Engineer: A lone tyrosine in a loop is the only aromatic residue at this site on the target, a PEGA domain-containing protein from unclassified Caudoviricetes. The binder is an antibody Fv.

Target sequence: MLLQILPNPGGDPETFDLTFNVTDADGAVEGASVTVDNKTCTTGSAGCCTIKGVAKGEQTVVVSKTGYNDYSSSITVSANDTVSVVLTKG

Starting binder: VH: QVQLQESGPGLVKPSETLSLTCTVSGGSISSGGYHWGWIRQPPGKGLEWIGSIHTGGSTSYNPSLKSRVTISVDTSKNQFSLKMNSMTAADTAVYYCARLQRVIVLSPGSGDSFAAYYWGQGTLVTVSS VL: QSALTQPPSVSGAPGQRVAISCTGSSANIGAGYHVHWYQQLPRTAPKLLIYGNTVRASGVPDRFSGSQSGTSASLVITGLQPEDEADYFCQSDDLSLRALVFGTGTKVTVL

The two are predicted to dock like this:
């Protein structure tokens, strides 16, 4: 990740909240299941959902919905973040 | 809807410091884990990323400008700012503020990156004697 | 020397197809960084057009499409309209420069 998020000198929180914005080439993807750190949220009509309390460190993001390729990606979790996820159709 | 607006002087003398402020409305600068950036465009030319600041205060700077640039945030005013020292004629440009967001493509061989989802309207800064 | 190179201009008649290349390197697009595209209408701020190589931003017509292969990316406009006359910039991350980088820009002219 090119843009930096440096640790707090007084100690880092152990967990962070992640908001996901899930889209495909046609726009927002409603009803997608997002799983990170064994926690799941389902995207609403705007294609967004939030997972609270994601453990710091390397995490696997899995996003699935019928008609889309089930791929996963690794992300580094080190702060609260809003993450745009792009899906491709199968 | 988030909106961004640049403010500051339109004229700066050579060797002086540029100071610009971006005011954010329609959303809080301290929420969502976004990066708040400055991008400039010399008249009739392309775009150059200057640097950005994460909601938590961490900064990232273009190495070509880093020695002269400071970006800061004032959450109580919902603003972030650019200071650029030692201005020259080559620094004459339209200066934009922007909100940057992390993008992940869930497909084989892809990495992540940052895109500027929202831009201010820009402010022309001329460096002239 | 620019990290992302675009043709200076392309042109087409209304209804035609134009393509804009964005040629990068192993330090940026070839390292797996996504390509984003911006449209800049005359005397206005840039606007996000395509992100994540292929995804149209909100309100962008489906005649705009993006793709990426190897160290390069492409923006295609089909059914070209007079209002598409603008400057177009690609953008990615670059490991060598340690910066977000923009392409050299392409002026689209509608004949």
């Amino acid at each position: 990740m090119l843009l930096q998020i440096l640790p707090n000198p007084g100690g880092d929180p152990e967990t962070f909240d992640l908001t996901f914005n899930v889209t495909d080439a046609d726009g927002a993807v409603e009803g997608a299941s997002v799983t990170v750190d064994n926690k799941t949220c389902t995207t609403g009509s705007a294609g967004c959902c939030t997972i609270k309390g994601v453990a710091k460190g390397e995490q696997t993001v899995v996003v699935s919905k019928t008609g889309y390729n089930d791929y996963s990606s690794s992300i580094t979790v080190s702060a609260n973040d809003t993450v745009s996820v792009v899906l491709t159709k199968g | 809807q988030v909106q961004l607006q640049e403010s500051g002087p339109g004229l700066v003398k050579p060797s002086e410091t540029l100071s610009l402020t971006c005011t954010v409305s329609g959303g809080s600068i301290s929420s969502g884990g976004y990066h708040w950036g400055w991008i400039r465009q010399p008249p009739g030319k392309g775009l150059e990323w200057i640097g950005s600041i994460h909601t938590g205060g961490s900064t990232s700077y273009n190495p070509s400008l880093k020695s002269r640039v400071t970006i800061s945030v004032d959450t109580s005013k919902n603003q972030f700012s650019l200071k650029m020292n030692s201005m020259t004629a080559a620094d004459t440009a339209v200066y934009y503020c922007a909100r940057l967001q992390r993008v992940i493509v869930l497909s084989p061989g892809s990495g992540d990156s940052f895109a500027a989802y929202y831009w201010g309207q820009g402010t022309l800064v001329t460096v002239s004697s | 020397q620019s990290a992302l190179t675009q043709p200076p201009s392309v042109s087409g008649a209304p209804g035609q197809r134009v393509a804009i290349s964005c040629t990068g390197s192993s330090a940026n697009i070839g390292a797996g960084y996504h390509v984003h595209w911006y449209q800049q209408l005359p005397r206005t701020a840039p606007k996000l057009l395509i992100y994540g190589n292929t995804v149209r931003a909100s309100g962008v017509p489906d005649r705009f499409s993006g793709s990426q292969s190897g160290t390069s990316a492409s923006l295609v406009i089909t059914g070209l309209q007079p209002e598409d006359e603008a400057d177009y910039f690609c953008q990615s991350d670059d490991l060598s420069l340690r910066a977000l980088v923009f392409g050299t820009g392409t002026k689209v002219t509608v004949l």

How does it sit?

Analyst: All structures and effects here are computed from models of the complex, not measured. Numbering runs sequentially along each chain; binder residues carry HC or LC, and unlabelled residues are the target's. CDR-H3 pairs backbone to backbone with the strand bearing Ser84 and Val86, and reaches that tyrosine, Tyr71.

Engineer: What does HC Ser58Glu do? This CDR-H2 serine lies against Ile5 and Leu6, hydrogen-bonding to the Leu6 backbone.

Analyst: It is predicted to be tolerated, without gain, so the parent sequence, the best so far, stays. The glutamate only grazes Ser78, and nearby contacts with Leu3 and Ile5 disappear, while HC Gly33 gains a backbone bond to Thr82. The lost contacts seem dispensable.

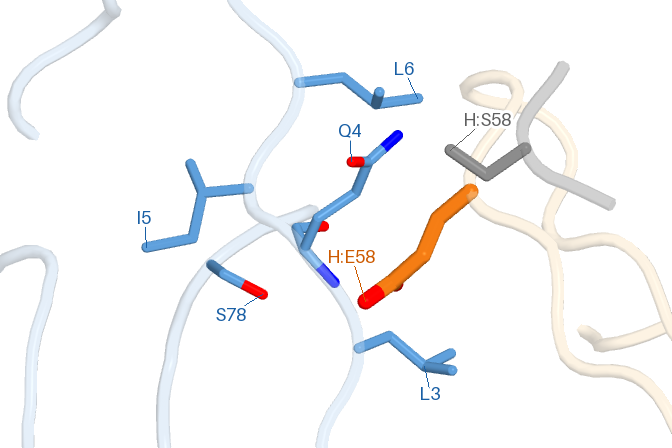
HC Ser58Glu with target Leu3 to Leu6 and Ser78, showing the old side chain in gray, the new in orange and the target in blue. In every panel, a dashed line is a polar contact in that particular model; the discussion ignores those that don't recur across predictions.

Engineer: And HC Ser107Leu + LC Thr54Ile? The CDR-H3 serine brushes Tyr71, and the CDR-L2 threonine brushes Ala25 and Val86.

Analyst: Predicted affinity is higher, and both are kept. LC Ile54 packs against Ala25 and Val86, whereas HC Leu107 just reaches Thr88. LC Arg56 loses its salt bridge to Asp26. Covering nonpolar surface plausibly helps, though the replacements are not separated.

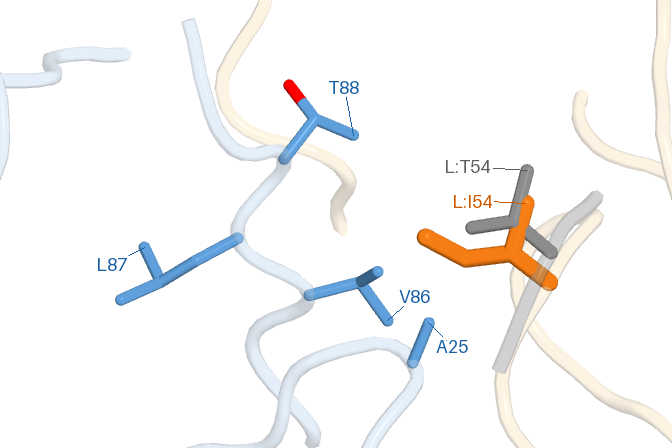
LC Thr54Ile beside target Ala25 and Val86 to Thr88.

Engineer: HC Leu106, in CDR-H3, rests on Val63, Tyr71, Ser73, Val85 and Leu87 and bonds to the Val86 backbone. What about HC Leu106Met?

Analyst: This replacement is predicted to stabilize the complex and joins the parent sequence. Methionine trades Tyr71 for Val62 and Ser72 and keeps the rest. Its longer, flexible chain probably fits this largely hydrophobic patch more closely.

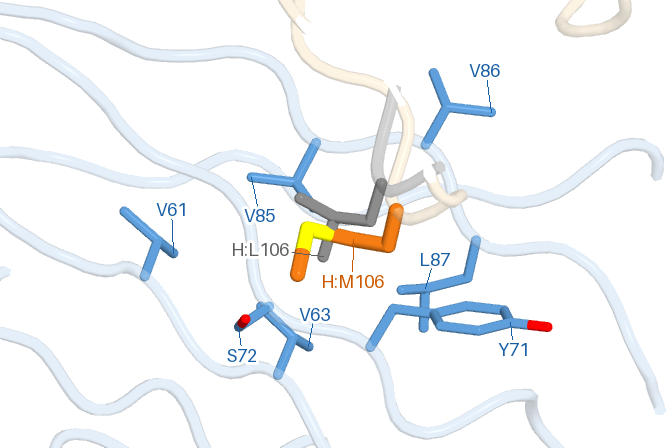
HC Leu106Met among target Val61, Val63, Tyr71, Ser72 and Val85 to Leu87.

Engineer: How does HC His35Tyr fare? By now that CDR-H1 histidine makes only slight contact, with Asp81.

Analyst: It is predicted to be advantageous and carries forward. Tyrosine hydrogen-bonds to Asp81, likely because its hydroxyl reaches a carboxylate that the shorter histidine could hardly engage.

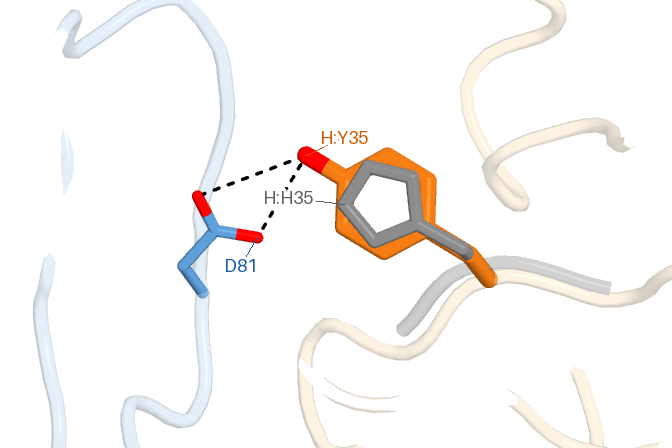
HC His35Tyr beside target Asp81.

Engineer: Take HC Arg102Lys + HC Leu107Arg, both in CDR-H3. The native arginine forms a salt bridge with Asp81, contacts Val83 and bonds to the backbones of Thr76 and Ser84. The leucine now lies on Tyr71.

Analyst: Predicted affinity is much lower, so neither stays. HC Lys102 retains the salt bridge and Ser84 bond, but loses Thr76 and Val83 and touches Ile75 instead. HC Arg107 still meets Tyr71. Lysine may lack the guanidinium's ability to bridge several partners, though the added charge at HC 107 could also matter.

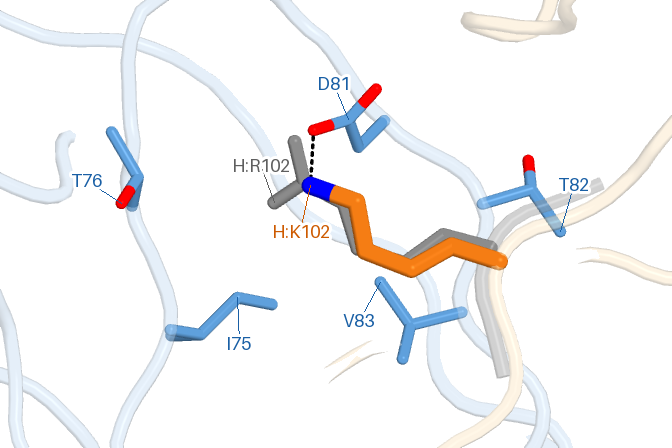
HC Arg102Lys near target Ile75, Thr76 and Asp81 to Val83.

Engineer: What about HC Ile104Thr + LC Gly52Leu? The CDR-H3 isoleucine sits among Val61, Ile75, Val83 and Val85, with backbone bonds to Ser84 and Val86. The CDR-L2 glycine skims Val86.

Analyst: The pair is predicted to be severely damaging and is dropped. The model cannot place the binder reliably, so new contacts are unknown. Threonine may be too small and polar for that hydrophobic cluster, or leucine too bulky for a glycine's place.

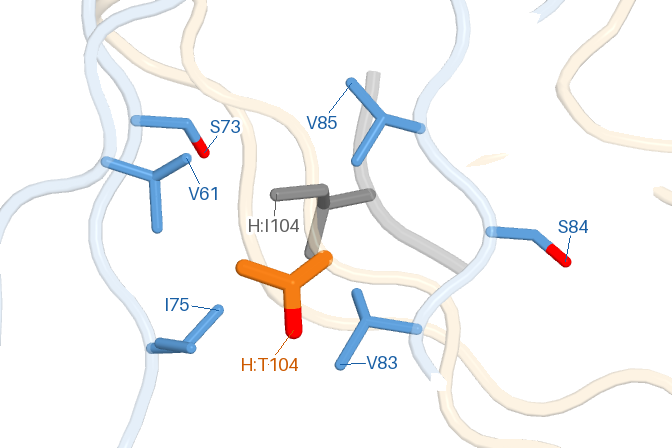
HC Ile104Thr, laid onto the parent's pose, with target Val61, Ser73, Ile75 and Val83 to Val85.

Engineer: Consider HC His54Asn + HC Gln101Glu. The CDR-H2 histidine contacts Ala79 and bonds to the Asn80 backbone; the CDR-H3 glutamine lightly touches Thr82 and Ser84.

Analyst: They are predicted to destabilize the complex, and the parent sequence stands. HC Asn54 merely grazes Ser78 and Ala79, HC Glu101 keeps the same light contacts, and HC Gly32 loses a backbone bond to Thr82. Either the missing bonds or the new charge could be responsible.

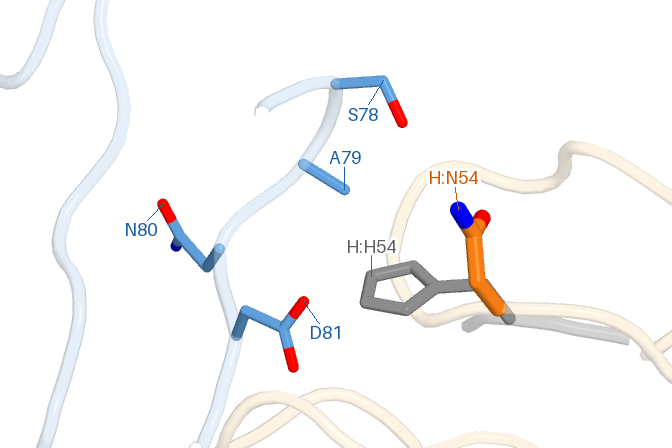
HC His54Asn beside target Ser78 to Asp81.

Engineer: And HC Gly33Pro + HC Tyr117Glu? The CDR-H1 glycine pairs with the Thr82 backbone, and the CDR-H3 tyrosine hydrogen-bonds to Ser84.

Analyst: Predicted affinity falls steeply, and both are discarded. HC Pro33 contacts Asn80, Asp81 and Thr82, but backbone pairing with Thr82 is lost at both HC 32 and HC 33. HC Glu117 has no lasting target contact. Proline lacks an amide hydrogen and restricts the loop, so it may hurt alongside the lost Ser84 bond.

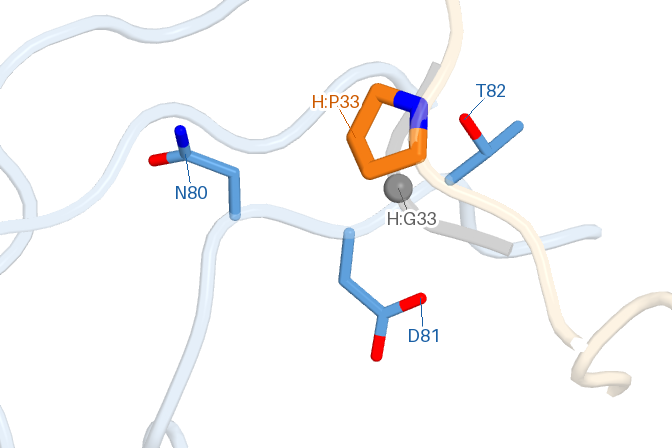
HC Gly33Pro beside target Asn80 to Thr82.

Engineer: What does HC Gln101Lys do alone, given the glutamine's faint contact with Thr82 and Ser84?

Analyst: It is predicted to destabilize the complex greatly and is not kept. Lysine gains a hydrogen bond to Ser84, but the bonds from HC Tyr117 to Ser84 and from framework LC Tyr51 to Thr23 vanish. It appears to disrupt an existing polar network.

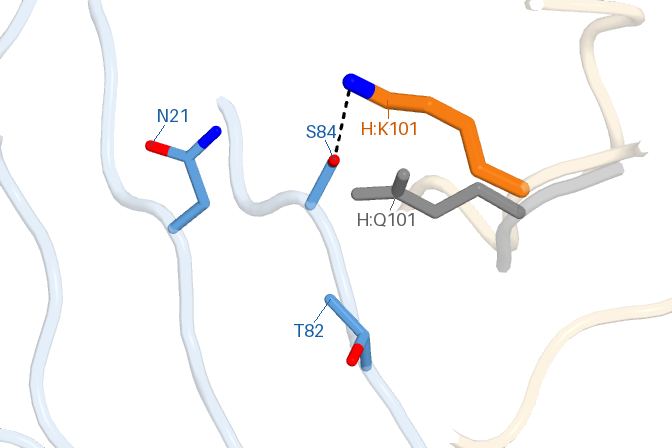
HC Gln101Lys near target Asn21, Thr82 and Ser84.

Engineer: How about HC His54Asp + HC Asp112Ser? The histidine engages Ala79 and Asn80, and the CDR-H3 aspartate skirts Ser74, Ile75 and Thr76.

Analyst: Together they are predicted to be advantageous, and both enter the parent sequence. HC Asp54 only brushes Ala79, and HC Ser112 brushes Ser74 and Ile75. Several contacts go, including the HC Arg102 bond to Thr76, so contacts do not explain the gain.

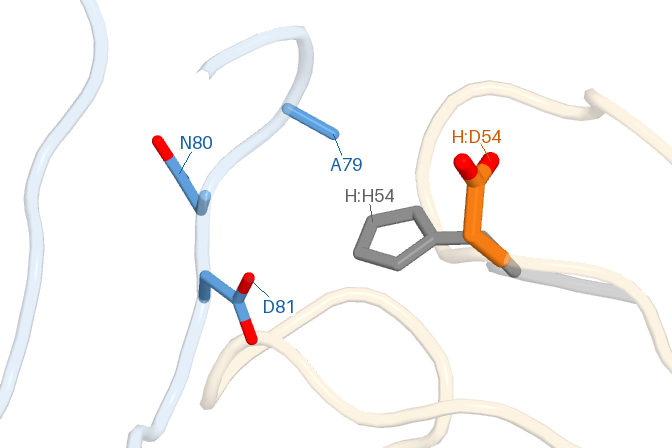
HC His54Asp beside target Ala79 to Asp81.

Engineer: Does HC Asp54Asn matter, with the aspartate scarcely reaching Ala79?

Analyst: Predicted affinity is essentially unchanged, so aspartate remains. Asparagine grazes Ser78 and Ala79. Charge here seems unimportant, which casts suspicion on HC Glu101 in the earlier asparagine pair, although the parent sequence differs.

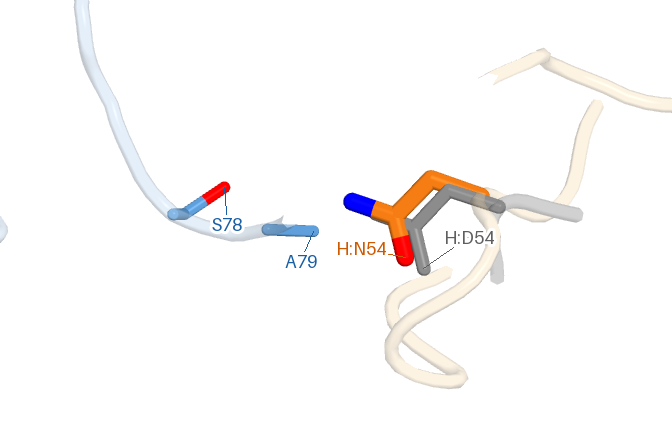
HC Asp54Asn beside target Ser78 and Ala79.

Engineer: What of HC Val105Ile + HC Gly111Lys, in CDR-H3? The valine lies on Val86, and the glycine has no persistent target contact.

Analyst: This step is predicted to stabilize the complex, and both are retained. HC Ile105 still covers Val86, and HC Lys111 makes no regular contact. HC Arg102 regains Thr76, HC Ile104 regains Ile75, and HC Leu107 takes over Tyr71 from HC Met106. The loop may settle better, through either replacement.

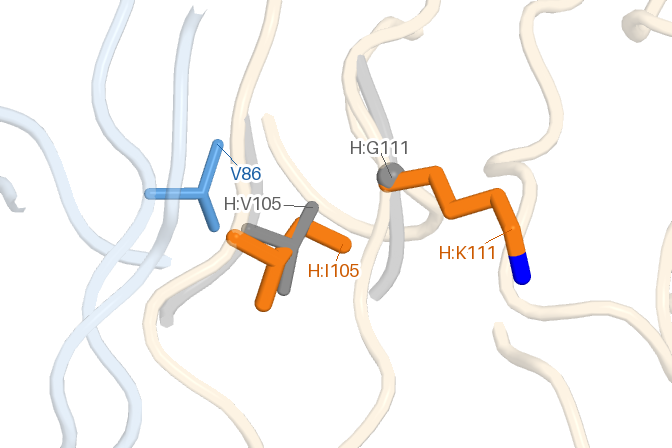
HC Val105Ile + HC Gly111Lys with target Val86.

Engineer: And HC Gln101Glu + HC Arg102His? The glutamine borders Thr82 and Ser84, while the arginine engages Thr76, Asp81, Val83 and Ser84.

Analyst: The predicted damage is large, and neither is adopted. HC Glu101 touches what glutamine did. HC His102 hydrogen-bonds to Asp81, but the salt bridge and Thr76 bond are gone. Histidine is shorter and mostly neutral, a likely handicap, though the glutamate may share the blame.

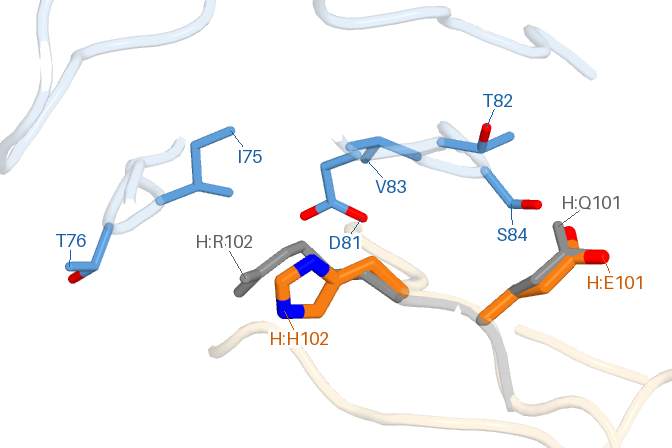
HC Arg102His + HC Gln101Glu near target Ile75, Thr76 and Asp81 to Ser84.

Engineer: What happens with HC Gly33Tyr + LC Val55Tyr? The glycine pairs with Thr82, and the CDR-L2 valine contacts Thr23 and Val86.

Analyst: Predicted affinity is far lower, leaving the parent sequence in place. HC Tyr33 keeps the pairing and adds Asn80 and Asp81; LC Tyr55 exchanges Thr23 for Ala25. However, HC Ile104 loses Val61 and Val85, and HC Arg102 loses Thr76. One or both rings may push CDR-H3 out of position.

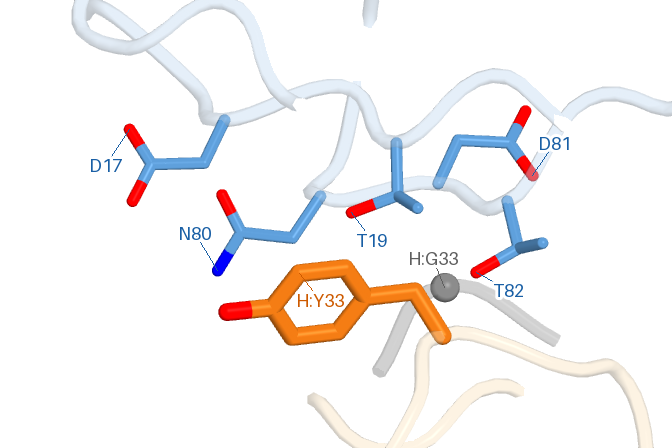
HC Gly33Tyr near target Asp17, Thr19 and Asn80 to Thr82.

Engineer: And HC Pro108Arg + LC Ile54Thr? The CDR-H3 proline rests on Tyr71, and the isoleucine on Ala25 and Val86.

Analyst: The combination is predicted to be damaging and is set aside. HC Arg108 still contacts Tyr71, but LC Thr54 hardly reaches its neighbours. That fits the earlier gain with isoleucine, although losing proline's rigidity could contribute.

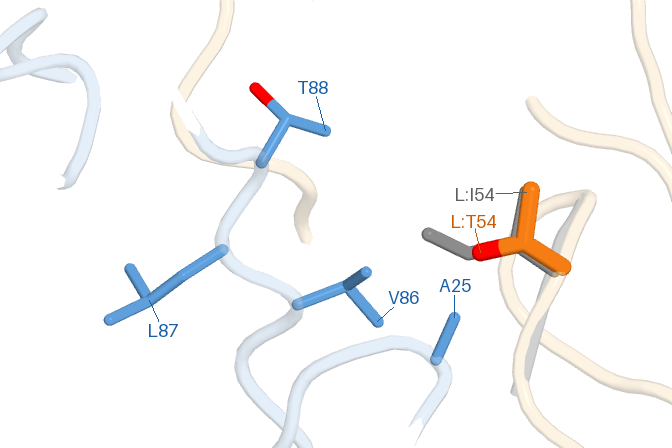
LC Ile54Thr beside target Ala25 and Val86 to Thr88.

Engineer: Which design comes out best?

Analyst: The one carrying HC His35Tyr + HC His54Asp + HC Val105Ile + HC Leu106Met + HC Ser107Leu + HC Gly111Lys + HC Asp112Ser + LC Thr54Ile. Its predicted affinity is far higher than the starting binder's, and its interface is modelled with confidence.

Final sequence: VH: QVQLQESGPGLVKPSETLSLTCTVSGGSISSGGYYWGWIRQPPGKGLEWIGSIDTGGSTSYNPSLKSRVTISVDTSKNQFSLKMNSMTAADTAVYYCARLQRVIIMLPGSKSSFAAYYWGQGTLVTVSS VL: QSALTQPPSVSGAPGQRVAISCTGSSANIGAGYHVHWYQQLPRTAPKLLIYGNIVRASGVPDRFSGSQSGTSASLVITGLQPEDEADYFCQSDDLSLRALVFGTGTKVTVL

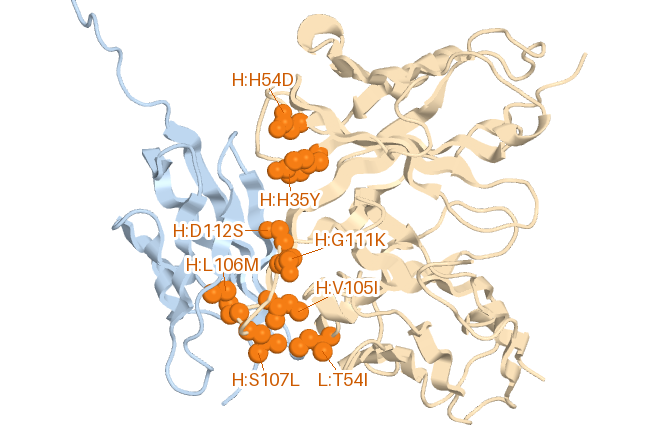
The final complex, with the target pale blue, the binder pale orange and side chains that differ from the start as orange spheres.

Engineer: So what does this target want?

Analyst: The predictions favor backbone pairing with Thr82, Ser84 and Val86, flanked by nonpolar side chains. HC Ile104 and HC Met106 cover the patch around Val61 and Val85, HC Ile105 and LC Ile54 cover Val86, and HC Leu107 and HC Pro108 meet Tyr71. Asp81 suits arginine at HC 102 and tyrosine at HC 35, while HC Tyr117 and LC Tyr51 supply hydrogen bonds to Ser84 and Thr23.

They disfavor charge at HC 101, most clearly lysine. With less certainty, since these replacements come in pairs, they also disfavor replacing HC Arg102, making HC 104 or LC 54 polar, and enlarging HC Gly33, LC Gly52 or LC Val55.